# Substitutions in a minibinder against ElaA

The target is protein ElaA from Enterobacterales.

Target sequence: MDGDDLVGDNRHILGWHQDELVAYARILKSDNESDPVVIGRVIVSDAWRGAKLGQQLMAKTLESCGRHWPDKPLYLGAQAHLQPFYARFGFIPVTDVYDEDGIPHRGMAREVHQA

Starting binder sequence: NEAESRRALSEEEFKEEILRRAARFLRENSGMSEEEIREEIRDFREFLRSARVPPDGRYPDGIFLVPGASDLSQ

Computed backbone of the complex, before any changes:
């Protein structure tokens, strides 16, 4: 298995305010059809904290997943303290809490839904 | 169609600007190492290379504008 399995199916979600990039997420699609679609990075610029930009980013990310892979469940590895945020979008815990580089994480999945 | 050819050249310049801005954003906001950022941008470049610009001239799926005019003024 080489990198070609991920090329062309991955997507990048960018949020722009004027000429400034203020939000970023990525979507990973494996060639293995039994794998979920994985959402990663989910990052909002510090200057935009409190502007609910994270919600907009997730909404656009889910819209893209629904357009391209409407029948695929979604997965993300959340920092444990962000579970309530992802829960608002239909993600539920599917792993125990685990440590990653000293930070608690939890795998969360969203069953087949439209954003 | 000739207008589409001129837009294609501008499209490539815009794609490169997107990649530069993404690299800077990740450096400033993600905690990723330079090596991780380089790999992320390589994957993103491949996505942009295969992406098609919609007929209305909007950029590839996955790019959106953030509303927030109140954040522009003091």
């Amino acid at each position: 298995m080489d990198g070609d399995d991920l090329v062309g199916d991955n997507r990048h979600i960018l949020g722009w305010h004027q000429d400034e990039l203020v939000a970023y997420a990525r979507i990973l699609k494996s060639d293995n059809e039994s794998d979920p679609v994985v959402i990663g990075r989910v990052i909002v610029s510090d200057a935009w904290r409190g502007a609910k930009l994270g919600q907009q980013l997730m909404a656009k990310t889910l819209e893209s997943c629904g357009r391209h892979w409407p029948d695929k469940p979604l997965y993300l590895g959340a920092q444990a303290h962000l579970q309530p945020f992802y829960a608002r979008f239909g993600f539920i815990p599917v792993t125990d809490v685990y440590d990653e580089d000293g930070i608690p994480h939890r795998g969360m999945a969203r069953e087949v839904h439209q954003a | 169609n000739e207008a589409e050819s001129r837009r294609a050249l501008s499209e490539e310049e815009f794609k490169e600007e997107i990649l530069r801005r993404a690299a800077r954003f990740l450096r400033e906001n993600s905690g990723m190492s330079e090596e991780e950022i380089r790999e992320e941008i390589r994957d993103f470049r491949e996505f942009l290379r295969s992406a098609r610009v919609p007929p209305d001239g909007r950029y590839p799926d996955g790019i959106f504008l953030v509303p927030g005019a109140s954040d522009l003024s003091q």

All structures and binding outcomes here are computed predictions, with nothing measured.

## The binder's strand and N-terminal helix

The first design changes binder phenylalanine 64 to leucine. In the starting sequence, which serves as the initial baseline, this strand residue lies against target Ile13, Leu14, Gly15, Gln56, Leu57 and Lys60. Predicted binding is essentially unchanged, and Phe64 stays. Leucine keeps only the contact and backbone hydrogen bond with target Leu14, so the contacts do not explain why it is tolerated.

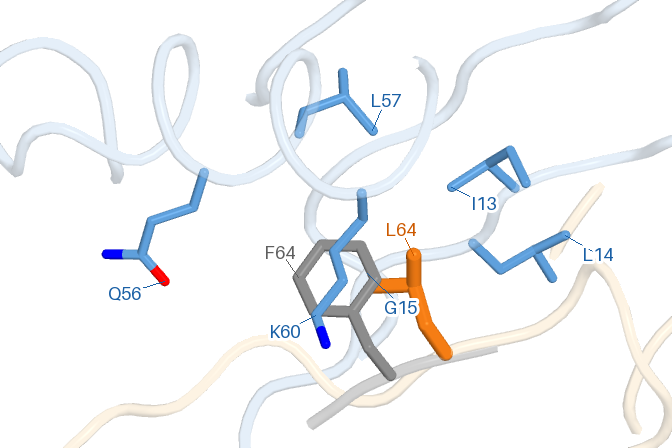
Phenylalanine 64 to leucine, with the old side chain gray, the new one orange and target residues, including Leu14, Leu57 and Lys60, blue. Here and below, any dashes link polar atoms that lie close in one sampled model; a bond that most other predictions lack is treated as absent in the text.

Next, binder glutamate 2, which has no lasting contact with the target, changes to leucine. The substitution is predicted to improve binding and joins the baseline. Leu2 rests on target Trp16 and makes backbone hydrogen bonds to target Gln18 and Asp19. A nonpolar side chain on the indole ring probably helps seat the start of the first helix.

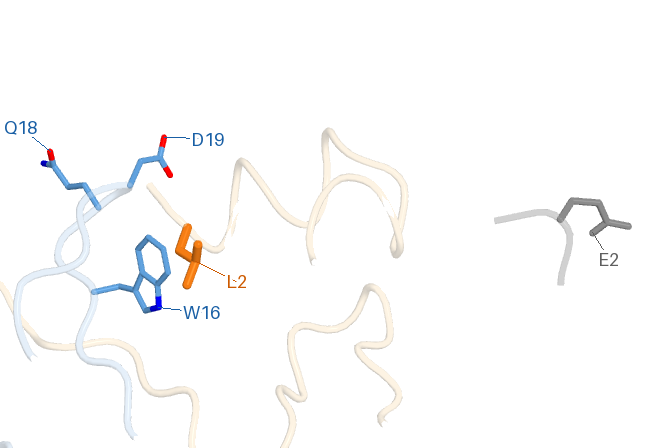
Glutamate 2 to leucine near target Trp16, Gln18 and Asp19, with the old binder overlaid on the new pose.

## The central helices and the chain ends

One design combines binder phenylalanine 44 to leucine with aspartate 71 to arginine. Phe44, in the third helix, touches target His12 and Leu14, while Asp71, in the tail, has no regular partner. The pair is computed to be favorable, and both are carried forward. Leu44 keeps the contact with target His12, and Arg71 reaches target Trp48 as binder Leu72 leaves it. Arginine can lie well against an aromatic ring, but either substitution could account for the gain.

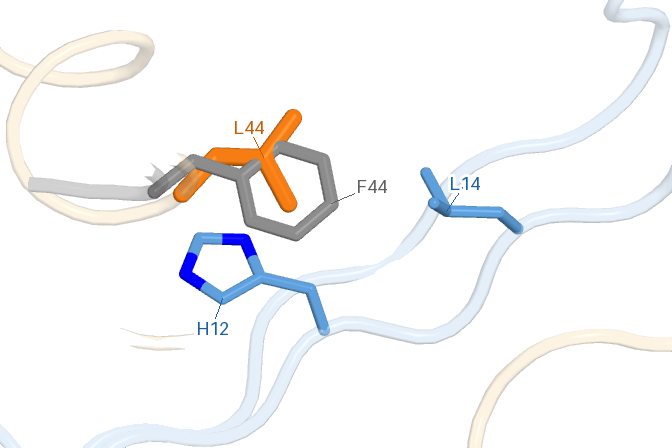
Phenylalanine 44 to leucine beside target His12 and Leu14.

In the binder's second helix, phenylalanine 25 changes to tyrosine. The original ring covers target strand residues Leu21 through Tyr24 and the loop from Ile43 to Ser45. This is predicted to destabilize the complex, so Phe25 remains. Tyrosine hydrogen-bonds to the backbone of target Val22 and Ile43 but loses Val44 and Ser45. The new bonds may not repay the cost of burying a hydroxyl and shifting the ring.

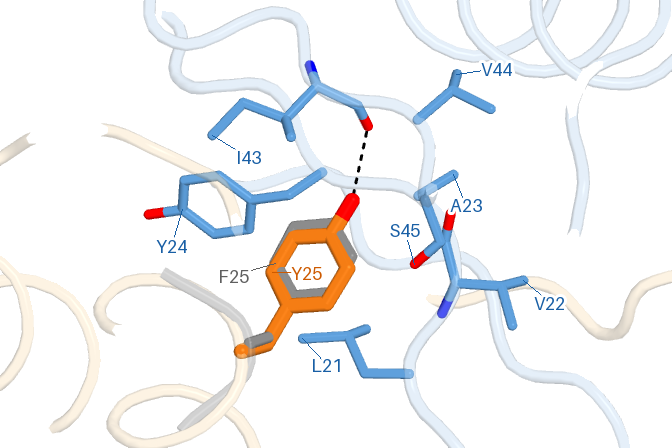
Phenylalanine 25 to tyrosine among target Leu21 through Tyr24 and Ile43 through Ser45.

Binder alanine 22 to isoleucine comes with methionine 32 to tryptophan. Ala22 only grazes target Leu21, and Met32, in a loop, leans on target Arg41. The design is predicted to impair binding severely and is set aside. Ile22 reaches target Leu14, Trp16 and Leu21, and Trp32 adds target Tyr24, but binder Leu2 loses target Trp16 and binder Asn29 loses its bond to target Asp46. The added bulk at either site may displace existing contacts.

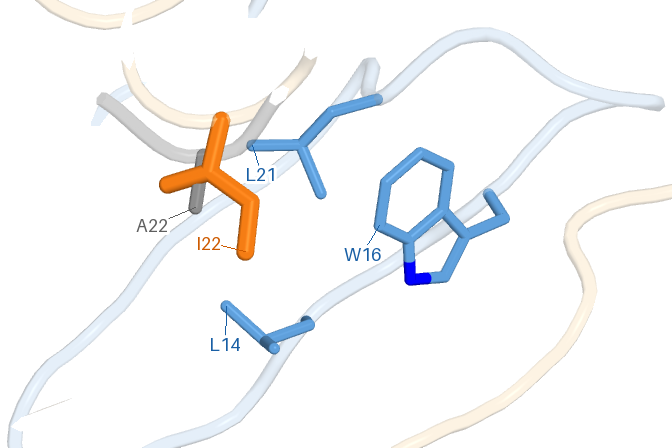
Alanine 22 to isoleucine beside target Leu14, Trp16 and Leu21.

At the binder's C terminus, glutamine 74, which makes no persistent target contact, changes to aspartate. The computed effect is neutral, and the baseline stands. Aspartate finds no partner either, which suggests that this end contributes little to the interface.

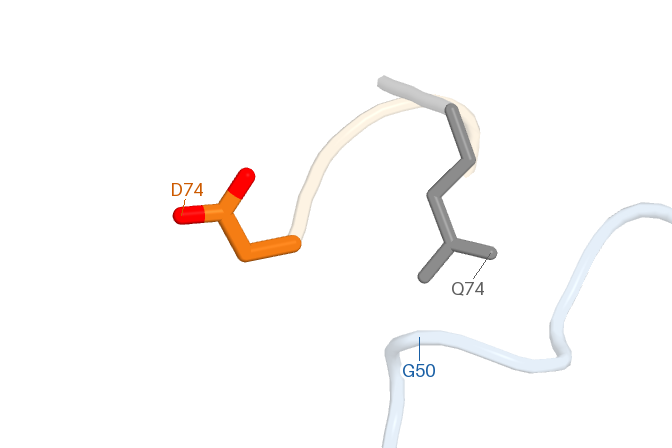
Glutamine 74 to aspartate with target Gly50, the old binder overlaid on the new pose.

In the first helix, binder serine 5 changes to leucine. The serine only brushes target Asp19. Leucine is predicted to stabilize the complex and enters the baseline. Its contact with Asp19 is just as faint, so the interface offers no explanation, although leucine's greater tendency to form a helix might help.

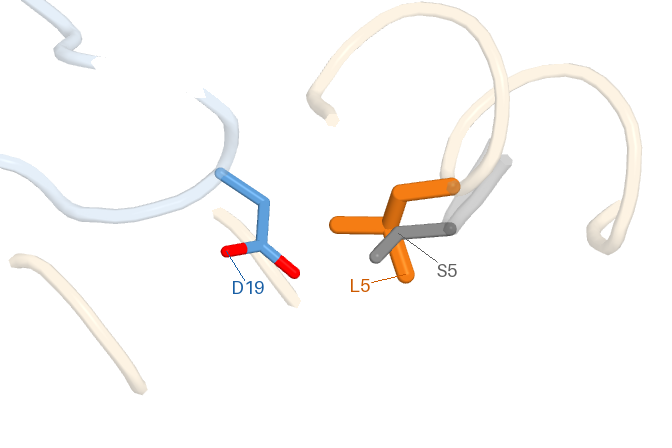
Serine 5 to leucine near target Asp19.

## Around the target's strands and adjoining loops

Binder asparagine 29, which hydrogen-bonds to the backbone of target Asp46, changes to glutamine. Predicted binding holds level, and Asn29 is retained. Glutamine preserves the bond and touches target Ser45, so an amide of either length appears to fit.

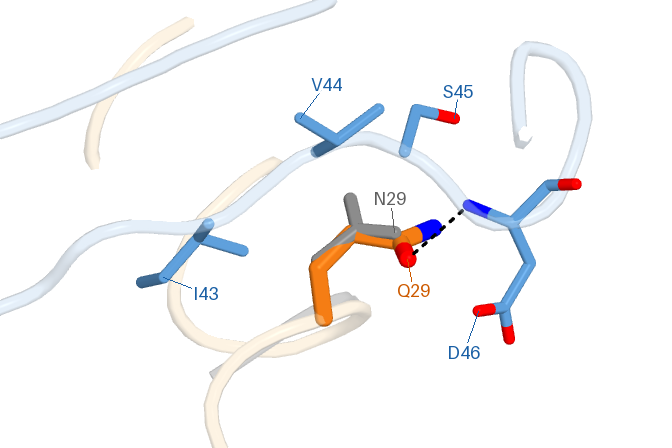
Asparagine 29 to glutamine along target Ile43 through Asp46.

The next design takes binder leucine 2 to arginine. Leu2 contacts target Trp16 and Asp19, and its backbone bonds to that of target Gln18. The substitution is computed to be unfavorable and is dropped. Arg2 has no stable hold on the target, and neighboring binder Asn1 lets go of Gln18. As with the original glutamate, a charged side chain seems less able than leucine to settle against Trp16.

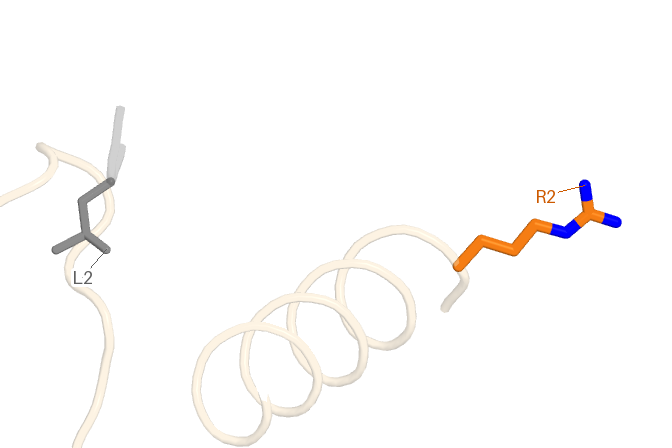
Leucine 2 to arginine, with the old binder overlaid on the new pose and no target residue near enough to draw.

Binder methionine 32 to glutamate is paired with glutamate 40 to threonine. Met32 touches target Arg41, while Glu40 hydrogen-bonds to target Tyr24 and forms salt bridges with target Arg26 and Arg41. Together they leave predicted binding about the same, and neither is kept. Thr40 is almost out of reach of those partners, but Glu32 makes its own salt bridge to Arg41. The relocated negative charge may offset the loss.

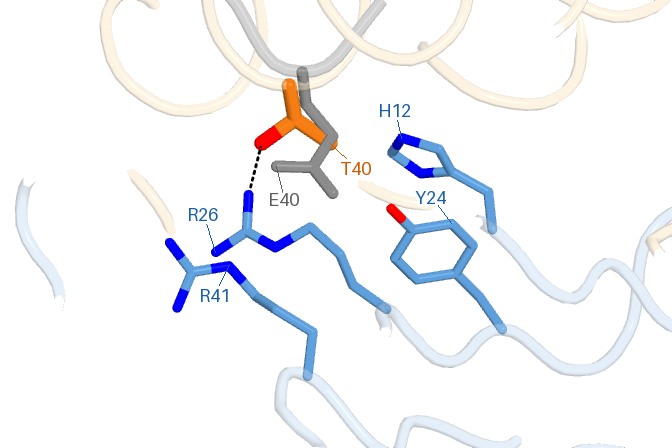
Glutamate 40 to threonine near target His12, Tyr24, Arg26 and Arg41.

Another design joins binder leucine 2 to valine with alanine 69 to arginine. Leu2 sits against target Trp16 and Asp19, and Ala69 against target Trp48. The combination is predicted to impair binding, leaving the baseline as it is. Val2 retains Trp16 and the backbone bond to target Gln18 but loses Asp19, while Arg69 still meets Trp48. Valine's shorter reach could be responsible, though its effect cannot be separated from the arginine's.

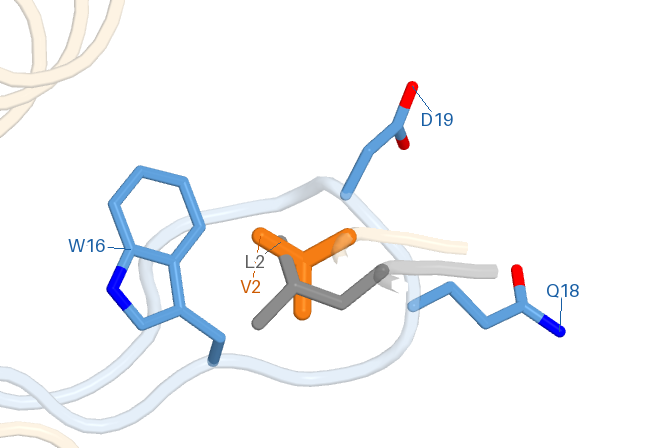
Leucine 2 to valine beside target Trp16, Gln18 and Asp19.

## The second helix and its target surface

Binder glutamate 28 to phenylalanine accompanies asparagine 29 to lysine. Glu28 skims target Asp46, whose backbone accepts a hydrogen bond from Asn29. The computed stability of the complex hardly moves, and neither substitution is adopted. Phe28 finds no lasting partner, and Lys29 gives up the hydrogen bond, which suggests that this bond is dispensable.

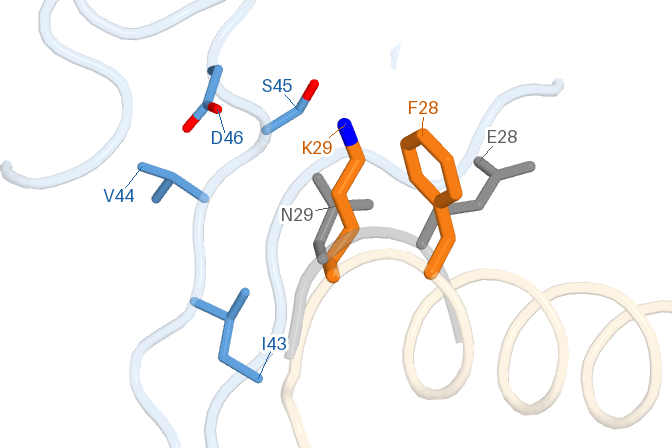
Glutamate 28 to phenylalanine and asparagine 29 to lysine near target Ile43 through Asp46.

Binder isoleucine 18, which lies against target Trp16, changes to glycine. This is predicted to destabilize the complex greatly, and Ile18 stays. Glycine scarcely reaches the tryptophan, and binder Asp43 also loses its hold on target His12. The likely costs are lost nonpolar cover for the indole and a more flexible second helix.

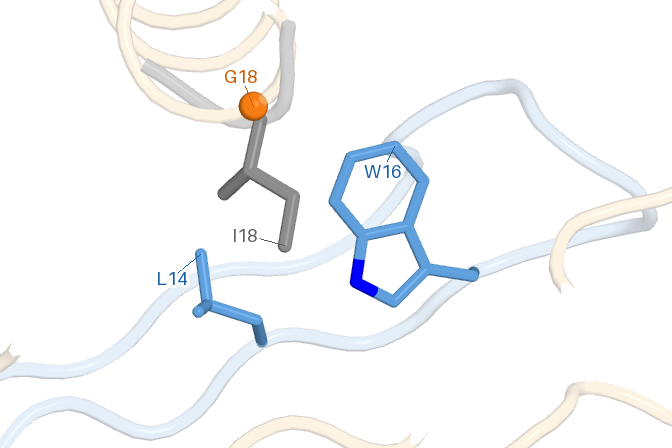
Isoleucine 18 to glycine beside target Leu14 and Trp16.

Binder phenylalanine 25, spanning target Leu21 through Tyr24 and Ile43 through Ser45, now changes to isoleucine. The result is computed to be unfavorable, so the baseline keeps its ring. Isoleucine misses target Tyr24 and Val44, and the salt bridge from binder Arg21 to target Asp19 disappears. Nonpolar character alone seems insufficient for a patch this broad.

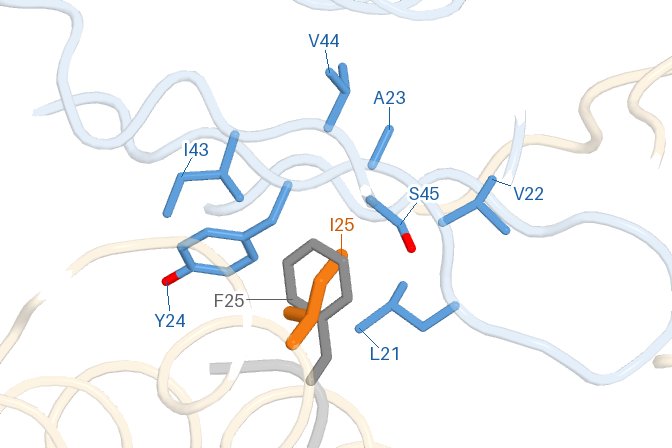
Phenylalanine 25 to isoleucine among target Leu21 through Tyr24 and Ile43 through Ser45.

Binder phenylalanine 25 to glutamate is combined with arginine 71 to valine. Phe25 covers the same patch, while Arg71 has no consistent target contact in this model of the baseline. The design is predicted to impair binding sharply and is discarded. Glu25 bonds to the backbone of target Ser45 but touches only that residue and Leu21, and Val71 brushes target Trp48. A charge on a largely nonpolar patch is a plausible cause, though the valine may contribute.

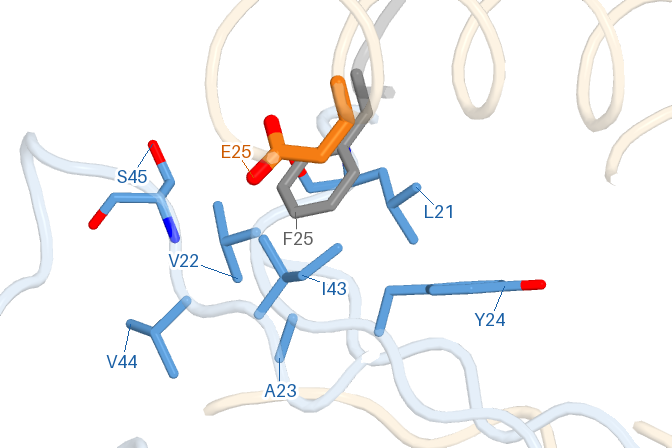
Phenylalanine 25 to glutamate with target residues including Leu21, Tyr24 and Ser45.

Binder phenylalanine 25 to leucine comes with phenylalanine 47 to glutamine. Phe25 bridges the target's strand and loop, and Phe47, in the third helix, rests on target Arg11 and His12. The pair is predicted to destabilize the complex and is not kept. Leu25 loses target Tyr24, Ile43 and Val44, while Gln47 trades Arg11 for a hydrogen bond to the backbone of target Asn10. Removing either ring could explain the result.

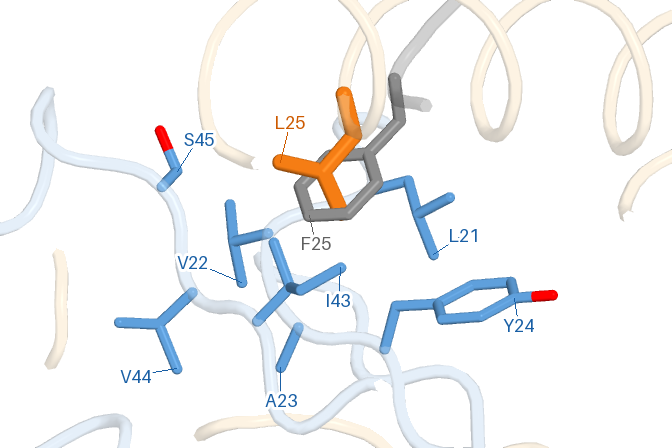
Phenylalanine 25 to leucine with target residues including Tyr24, Ile43 and Val44.

## The loop leading to the binder's strand

Binder alanine 51, which does not engage the target, changes to isoleucine. This is predicted to improve binding and becomes part of the baseline. Ile51 also stays clear of the target, so contacts do not explain the gain. A branched side chain might restrict the loop's motion.

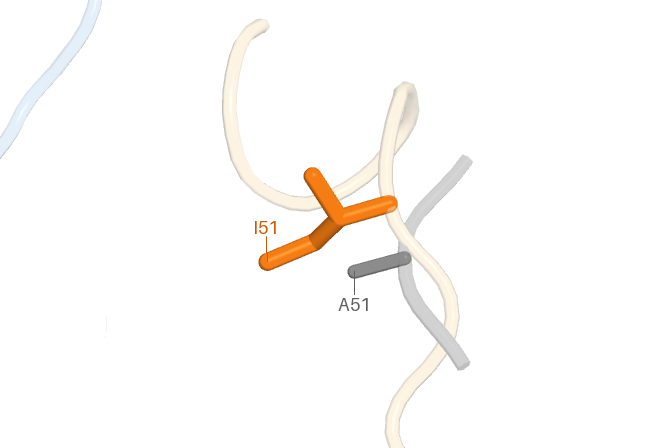
Alanine 51 to isoleucine, with no target residue near enough to draw.

Binder aspartate 61 changes to threonine. The aspartate forms salt bridges with target Arg11 and Arg67 and hydrogen bonds with target Ser64 and His68. The substitution is computed to be unfavorable, and Asp61 remains. Threonine touches Ser64 and His68 and hydrogen-bonds to Arg67, but the salt bridges vanish, as do the bonds from binder Asp43 to target Asn10 and His12. This basic site probably prefers a negative charge.

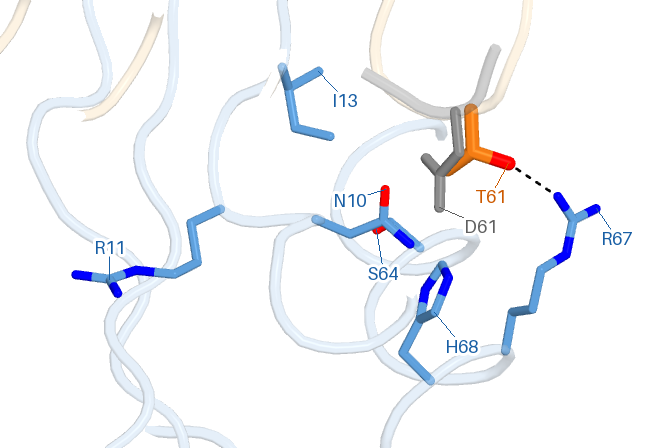
Aspartate 61 to threonine among target Arg11, Ser64, Arg67 and His68.

## The whole interface

The best design carries glutamate 2 to leucine, serine 5 to leucine, phenylalanine 44 to leucine, alanine 51 to isoleucine and aspartate 71 to arginine. Together they are predicted to improve binding greatly over the start, and the modelled interface is a confident one.

Final binder sequence: NLAELRRALSEEEFKEEILRRAARFLRENSGMSEEEIREEIRDLREFLRSIRVPPDGRYPDGIFLVPGASRLSQ

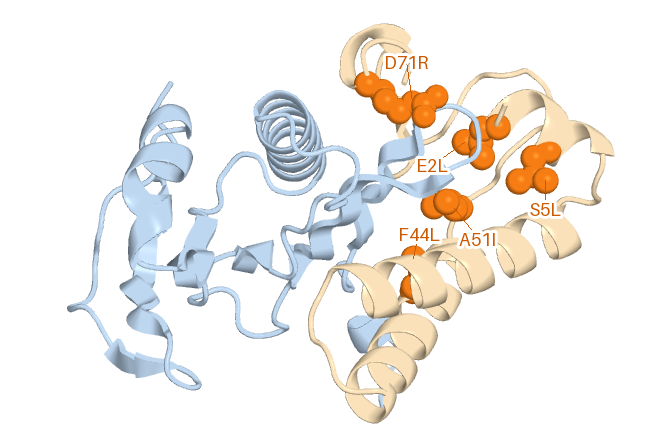
The final complex, with the target pale blue, the binder pale orange and side chains that differ from the start as orange spheres.

The predictions favor nonpolar cover for target Trp16, supplied by binder Leu2 and Ile18. They favor phenylalanine at binder position 25, spanning the target's Leu21 to Tyr24 strand and Ile43 to Ser45 loop, and aspartate at position 61, facing target Arg11 and Arg67. Binder Leu44 and Arg71 are supported only as a pair, and Leu5 and Ile51 are favored without any new contact.

There is more latitude at binder positions 28, 29 and 74. Position 64 accepts leucine, and the acidic partner for target Arg41 can sit at either 32 or 40.

The predictions argue against a charge at binder position 2, glycine at 18, tyrosine or a smaller side chain at 25, loss of the charge at 61, and enlarging 22 and 32 together. Extra contacts or hydrogen bonds are a poor guide to predicted binding when they come at the expense of existing ones.